# Nanobody design against a bacterial PTS EIIB type-4 domain-containing protein

The target is a bacterial PTS EIIB type-4 domain-containing protein.

Target sequence: MPFVLVRIDDRLIHGQVIMGWGHALNPDRIVLYSDEIARNPWERELCECSYTDSDVKVCVCSLEQFLQYLQSEEFTKEKIILLVESPKDLLRLLDCGVQISTVNVGGMHFREGKVKLNSYIYVDAEDVEIFHQISKRGVKIEGQDVPTAKKVDVISMIRKMAIFEK

Starting nanobody: QVQLVESGGGLVQAGGSLRLSCAASGFYYRFFMYAWYRQAPGKEREWVAAIDVFVGITKYADSVKGRFTISRDNAKNTVYLQMNSLKPEDTAVYYCYVNDFEQYWGQGTQVTVSA

Here is the predicted structure of the unmutated complex.
């Protein structure tokens, strides 16, 4: 409901979020969930300053800070883009009781050992298993890199390629 | 293979200038956030400056503000550190750093500032 986008993007707030999604959705706040970045003052500050257009607030949150935000009055009144780095991070939020109905997969870039699903989604066996766990929780998993692109069903792509499936 | 290669270090008198370069290679995509760290003998590695090369936002440690400038050349996938008004206290090995799921460090370049 307050979330206008929940997105997996291993590059977080760069590129497509700044140039596309922020303008398309006009959020009040963009929340980056990353425990690592939240602990690093210069990295947190740089991320929080990276979106300078309009009155949009950018906040880097640890898990604890994010859960505290979810209980705030601000959360109930704001339009929010939530960014996470990985499917594992999203699953962690779901296991903490965060209500999410649809996740956008916008960037899972190539790394050694990963297999291409499309131009912006690369996966290994762990990613596929985690996507199945996310799907079992009733979360729709859609690939879309930019707002004007067609949505793709990530689970369907995994099954069609018959990779890492049981 | 991902590599960060620093260059431009050397020996300079106090008040002088040096320009360090960090060239990134072996990536399948461009990084957006680069940092410089330095480590003097017997001290812990400390952060010096950072840049978001996509939007051009920069941040500096208090000890170098007004003297150091971090910049980019995105066509060359290279980040620079212009160091002016150098002090003996700036003597250190300078490292280029990127954090993109994993921490990547260059090999370092020595900067020595004589009195």
């Amino acid at each position: 409901m307050p979330f206008v986008l929940v997105r997996i993007d291993d590059r977080l707030i760069h590129g497509q979020v700044i140039m596309g999604w922020g303008h398309a959705l006009n959020p009040d706040r963009i929340v980056l969930y990353s425990d690592e970045i939240a602990r690093n003052p210069w990295e947190r500050e740089l991320c929080e300053c990276s979106y300078t257009d309009s009155d949009v607030k950018v906040c880097v949150c640890s898990l604890e800070q994010f859960l505290q935000y979810l209980q705030s009055e601000e959360f109930t009144k704001e339009k929010i883009i939530l960014l996470v780095e990985s499917p594992k991070d999203l699953l962690r939020l779901l296991d903490c009781g965060v209500q999410i109905s649809t996740v956008n997969v916008g960037g899972m870039h190539f790394r050694e050992g990963k297999v291409k699903l499309n131009s912006y989604i690369y996966v290994d066996a762990e990613d596929v298993e985690i996507f199945h766990q996310i799907s079992k929780r009733g979360v729709k998993i859609e690939g879309q890199d930019v707002p004007t692109a067609k949505k793709v069903d990530v689970i369907s792509m995994i099954r069609k390629m018959a990779i890492f499936e049981k | 293979q991902v590599q960060l290669v620093e260059s431009g270090g050397g020996l300079v008198q106090a008040g002088g200038s040096l320009r360090l370069s960090c060239a990134a290679s072996g990536f399948y995509y461009r990084f957006f956030m680069y940092a410089w760290y330095r480590q003097a003998p017997g001290k812990e590695r400390e952060w010096v400056a950072a840049i978001d090369v996509f939007v051009g936002i920069t941040k500096y440690a208090d000890s170098v503000k007004g003297r150091f400038t971090i910049s980019r050349d995105n066509a060359k996938n290279t980040v620079y550190l212009q160091m002016n008004s150098l002090k003996p206290e700036d003597t250190a090995v300078y490292y280029c750093y990127v954090n993109d799921f994993e921490q990547y460090w260059g090999q370092g370049t020595q900067v020595t500032v004589s009195a």

All structures and shifts in binding described here come from computation, not from measurement.

## CDR1 at the target's helical face

Round 1 changes the nanobody's Met33 to Phe, in CDR1 (numbering is sequential along each chain), and predicted affinity falls sharply. Methionine rests against the target's His14, Leu46 and Cys47, whereas the variant cannot be placed reliably on the target. A rigid ring may be harder to fit here than a flexible chain, but there are no dependable new contacts to confirm this. The starting design remains the current lead.

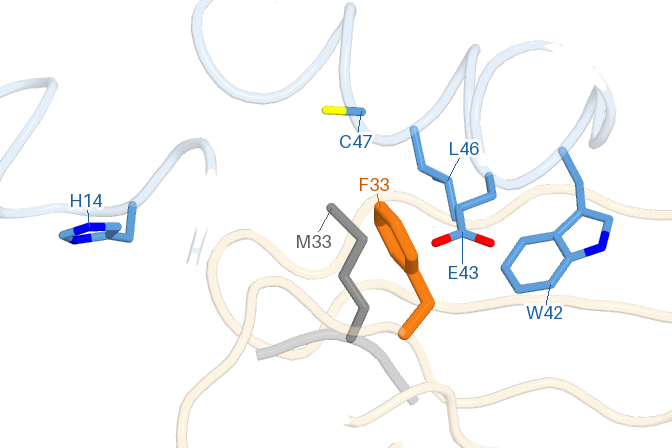
Met33 to Phe, with the old side chain in gray, the new one in orange, and the target's His14, Trp42, Glu43, Leu46 and Cys47 in blue. The close-ups each come from a single predicted structure, whose polar contacts are dashed; the text counts only contacts that most of the models share.

## CDR2 and the surroundings of target Trp42

In round 2, Thr58 to Ile in CDR2 makes the modelled interface deteriorate. Threonine has no consistent contact with the target, and isoleucine only grazes the target's Leu46. These contacts do not explain the loss, and Thr58 stays.

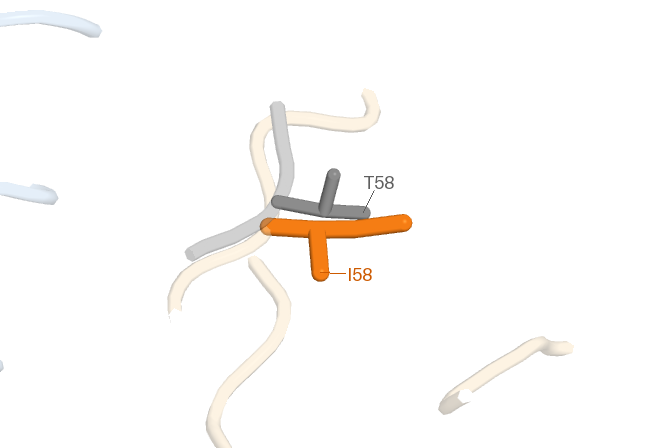
Thr58 to Ile, with no target residue near enough to be drawn.

Round 3 tries Ala50 to Gly, also in CDR2, and predicted affinity falls. The alanine methyl group lies against the target's Trp42, which glycine hardly reaches. The binder's Phe31 and Phe54 gain contacts with target Arg11 and His14, respectively, but these apparently do not make up for the missing methyl or a looser backbone. The change is dropped.

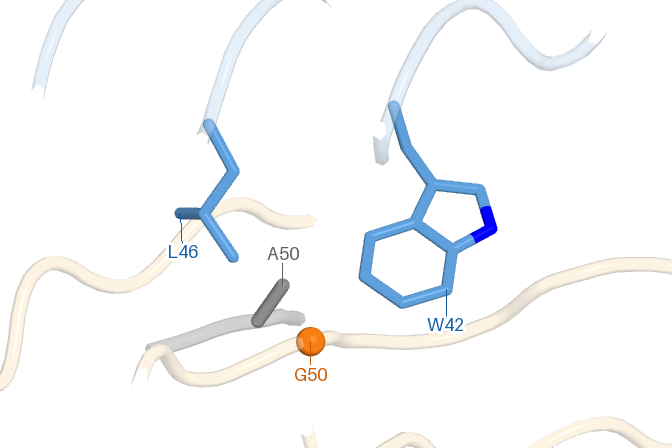
Ala50 to Gly, beside the target's Trp42 and Leu46.

With Tyr97 to Leu in CDR3, round 4 sees the modelled interface deteriorate severely. Tyrosine presses against the target's Trp42, and with leucine no trustworthy binding arrangement emerges. A shorter, branched side chain probably cannot replace the broad aromatic surface that meets the indole ring. The current lead keeps Tyr97.

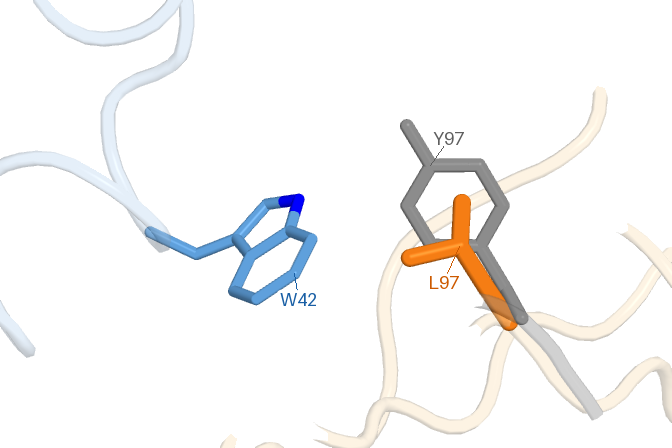
Tyr97 to Leu, next to the target's Trp42.

Round 5 changes Ile51 to Leu in CDR2, and predicted affinity falls. Both isomers merely brush the target's Leu46. Elsewhere, binder Phe54 picks up target His14 while binder Phe101 loses target Glu85. The direct contact offers no explanation, though different branching might alter how the loop is supported. Ile51 is retained.

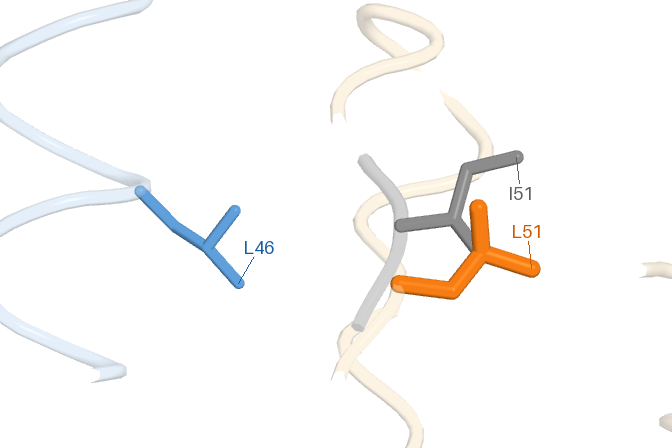
Ile51 to Leu, shown with the target's Leu46.

## Around target Glu43 and Glu45

Round 6 changes Asn99 to Lys in CDR3, and predicted affinity rises. Asparagine forms a hydrogen bond with the target's Glu43, a helix residue. Lysine lies along that glutamate and forms a salt bridge with it, so its length and complementary charge plausibly account for the gain.

Other contacts shift too. Binder Asp52 gains a hydrogen bond to target Ser50, binder Val55 meets target Thr52, and binder Met33 trades the target's Cys47 for Trp42. Binder Phe101 leaves target Glu85. The Lys99 variant becomes the current lead.

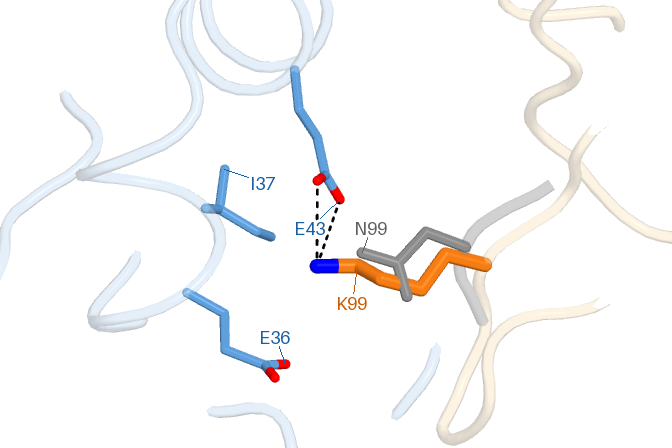
Asn99 to Lys, with the target's Glu36, Ile37 and Glu43.

In round 7, Lys59 to Gly in CDR2 causes the modelled interface to deteriorate greatly. Lysine stretches across the target's Glu45, Leu46 and Cys49, while glycine keeps only a faint touch on Leu46. The recently gained contacts with target Ser50 and Thr52 disappear, although binder Phe101 reaches target Ser86. The long lysine chain seems to serve as a packing surface against the helix, and it stays in place.

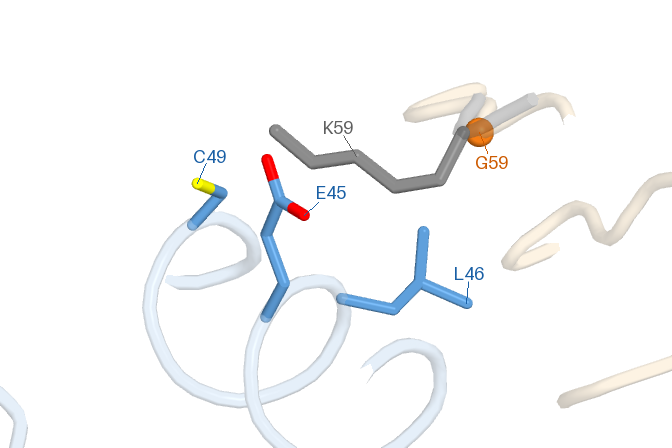
Lys59 to Gly, alongside the target's Glu45, Leu46 and Cys49.

## CDR1 at the target's loops, and CDR2 position 50

Round 8 tests Arg30 to Gln in CDR1, leaving predicted affinity about level. Arginine has only a marginal contact with the target's Arg11, and the glutamine variant makes a backbone hydrogen bond to it, which needs no particular side chain. Binder Phe101 gains target Glu85 and Ser86, while binder Val55 loses target Thr52. With no clear net benefit, the change is not carried forward.

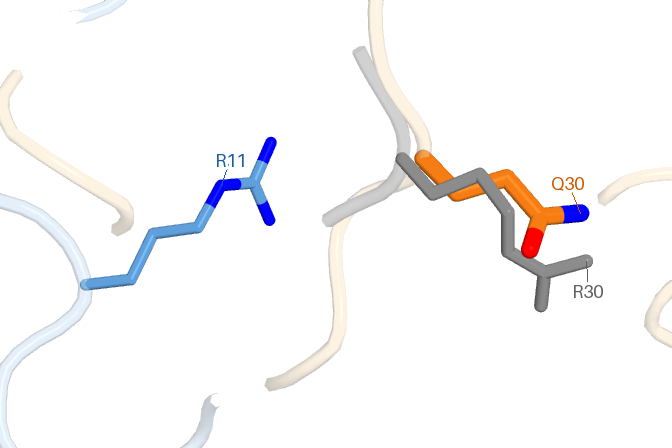
Arg30 to Gln, near the target's Arg11.

Ala50 to Met is the CDR2 change in round 9, and predicted affinity falls steeply. Alanine sits against the target's Trp42, but the methionine variant yields no convincing complex. Together with the glycine result, this suggests a tight space that a methyl group fills and a longer chain overcrowds. Ala50 remains.

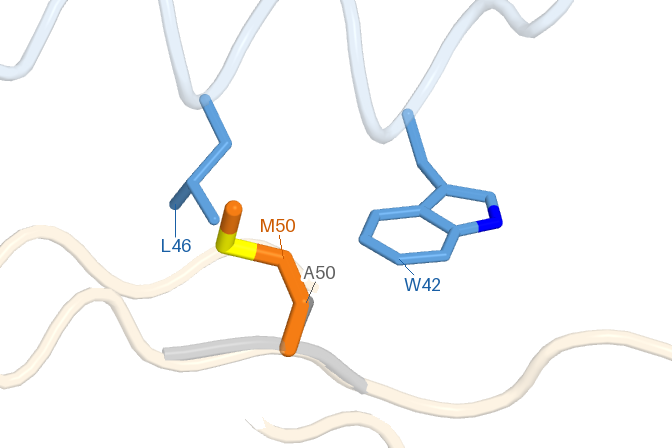
Ala50 to Met, overlaid on the earlier design's pose, with the target's Trp42 and Leu46.

In round 10, Arg30 to Ser leaves the modelled interface much as it was. The light touch of arginine on the target's Arg11 goes, and serine finds no lasting partner. Since arginine, glutamine and serine fare alike, this side chain appears to contribute little. The current lead keeps Arg30.

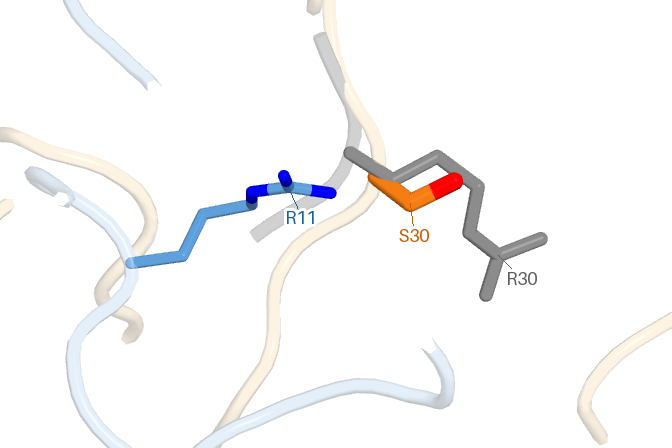
Arg30 to Ser, shown with the target's Arg11.

Round 11 changes Tyr28 to Thr in CDR1, and predicted affinity hardly moves. Tyrosine leans on Phe110 in a target loop, whereas threonine makes no persistent contact. This aromatic contact seems dispensable, unlike that of binder Tyr97 with target Trp42. The change is not adopted.

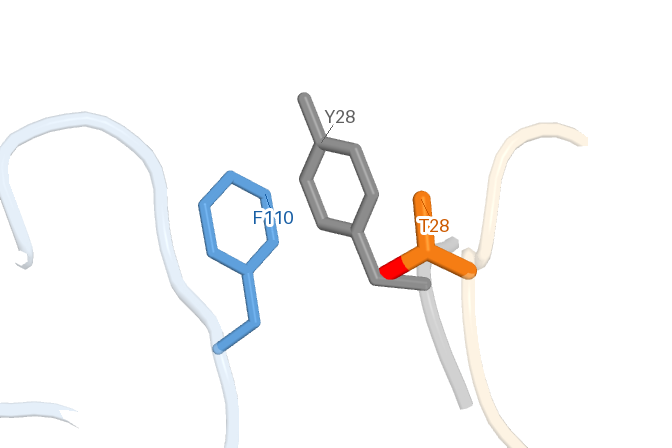
Tyr28 to Thr, beside the target's Phe110.

## CDR1 and CDR3 along the target's helices

Round 12 applies Met33 to Phe to the current lead, which carries Lys99, and the modelled interface improves. Here methionine contacts the target's Trp42, Glu43 and Leu46. Phenylalanine keeps these and extends to His14 and Cys47, suggesting that the ring fills the site more fully. This comes despite binder Asp52 losing its hydrogen bond to target His14 and its contact with target Leu46, and binder Val55 losing target Thr52.

The same change is strongly unfavorable in round 1, and the two backgrounds differ only at binder position 99. Lys99 may settle the interface into an arrangement that has room for the ring. The design with Phe33 and Lys99 is now the current lead.

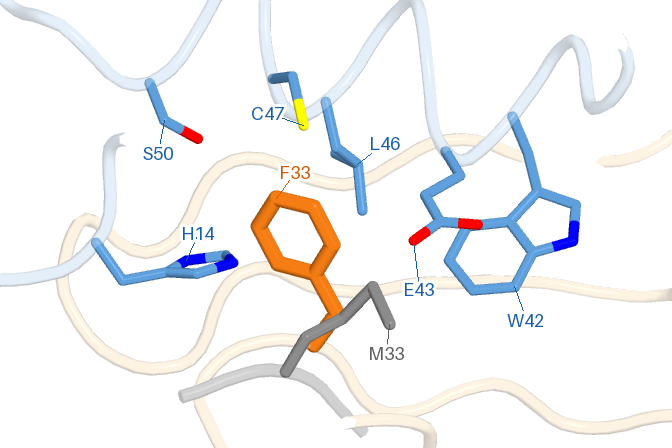
Met33 to Phe, among the target's His14, Trp42, Glu43, Leu46, Cys47 and Ser50.

With Phe33 to Asp in round 13, predicted affinity falls a long way. The ring covers a largely nonpolar patch that includes the target's Trp42 and Leu46, and the aspartate variant has no well-defined placement. Burying a negative charge there, close to target Glu43, is likely to be costly. Phe33 stays.

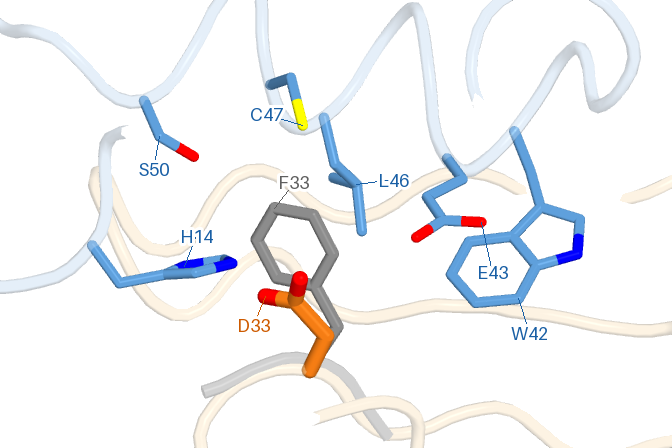
Phe33 to Asp, overlaid on the earlier design's pose, with the target's His14, Trp42, Glu43, Leu46, Cys47 and Ser50.

Round 14 changes Gln103 to Lys in CDR3, and predicted affinity rises. Glutamine scarcely reaches the target's Glu36, while lysine forms a salt bridge with it, the likeliest source of the gain. Binder Asp52 recovers its hydrogen bond to target His14, and binder Val55 and Lys59 meet target Thr52 and Cys49, respectively. Meanwhile, binder Phe33 gives up target His14 and Cys47, so those contacts appear optional, and binder Ile57 leaves target Leu46. Lys103 joins the current lead.

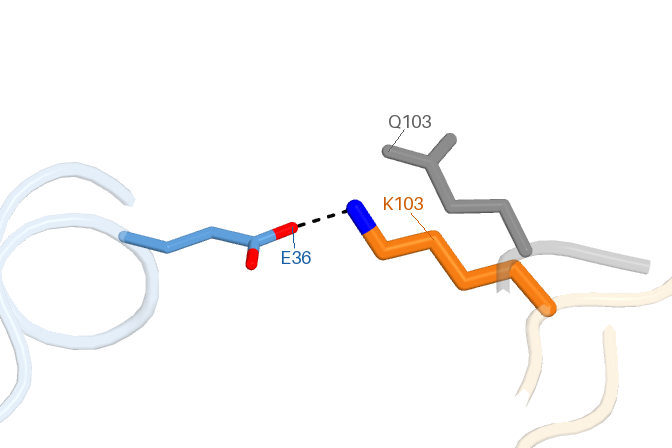
Gln103 to Lys, next to the target's Glu36.

In round 15, Phe33 to Asn makes the modelled interface deteriorate markedly. Phenylalanine touches the target's Trp42, Glu43 and Leu46, but asparagine retains only Leu46. Binder Asp52 loses its hydrogen bonds to target His14 and Ser50, and binder Val55 parts from target Thr52. New contacts from binder Tyr29 and Asp100 to target Arg11, the latter a salt bridge, and from binder Ile57 to target Leu46 do not compensate. Neutral asparagine fares poorly just as aspartate does, which points to lost nonpolar bulk beyond any effect of charge. Phe33 is kept.

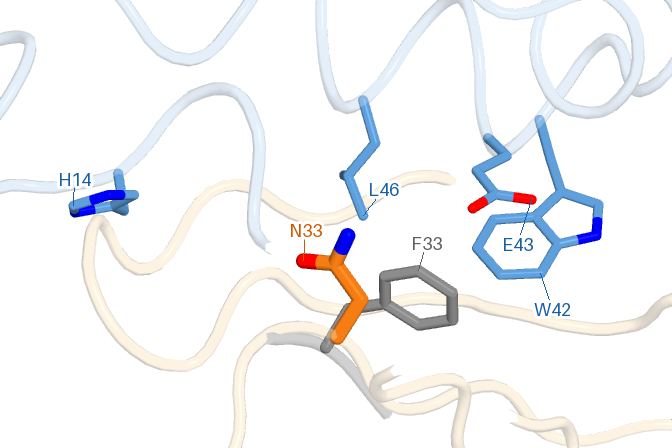
Phe33 to Asn, with the target's His14, Trp42, Glu43 and Leu46.

## The whole interface

The best design overall combines Met33 to Phe, Asn99 to Lys and Gln103 to Lys. Its predicted affinity is far above that of the starting nanobody, and its interface is modelled with confidence.

Final nanobody: QVQLVESGGGLVQAGGSLRLSCAASGFYYRFFFYAWYRQAPGKEREWVAAIDVFVGITKYADSVKGRFTISRDNAKNTVYLQMNSLKPEDTAVYYCYVKDFEKYWGQGTQVTVSA

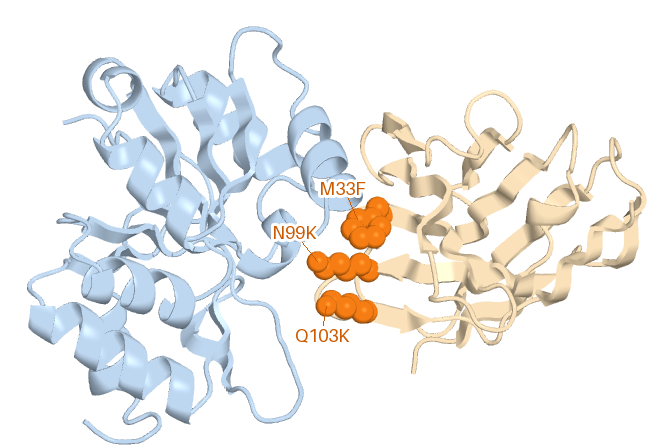
The final complex, with the target in pale blue, the binder in pale orange, and side chains that differ from the start as orange spheres.

The predictions favor a binder that fits closely around the target's Trp42, using Phe33, Ala35, Ala50 and Tyr97 together with framework Tyr37 and Trp47. Binder position 97 prefers its aromatic ring to leucine, and position 50 prefers alanine to either glycine or methionine. Position 33 calls for nonpolar bulk, with phenylalanine surpassing methionine only once Lys99 is present.

Around this core, the predictions favor lysines at binder positions 99 and 103 to pair with the target's Glu43 and Glu36, and the long chain of binder Lys59 against the helix. Hydrogen bonds from binder Asp52 to target His14 and Ser50, and a salt bridge from binder Glu102 to target Arg111, also appear in the final model, though no round tests them directly.

Binder positions 28 and 30 tolerate the replacements tried, without predicted gain. The changes to avoid in the binder are small polar residues at 33, glycine at 50 or 59, a long chain at 50, leucine at 51 or 97, and isoleucine at 58.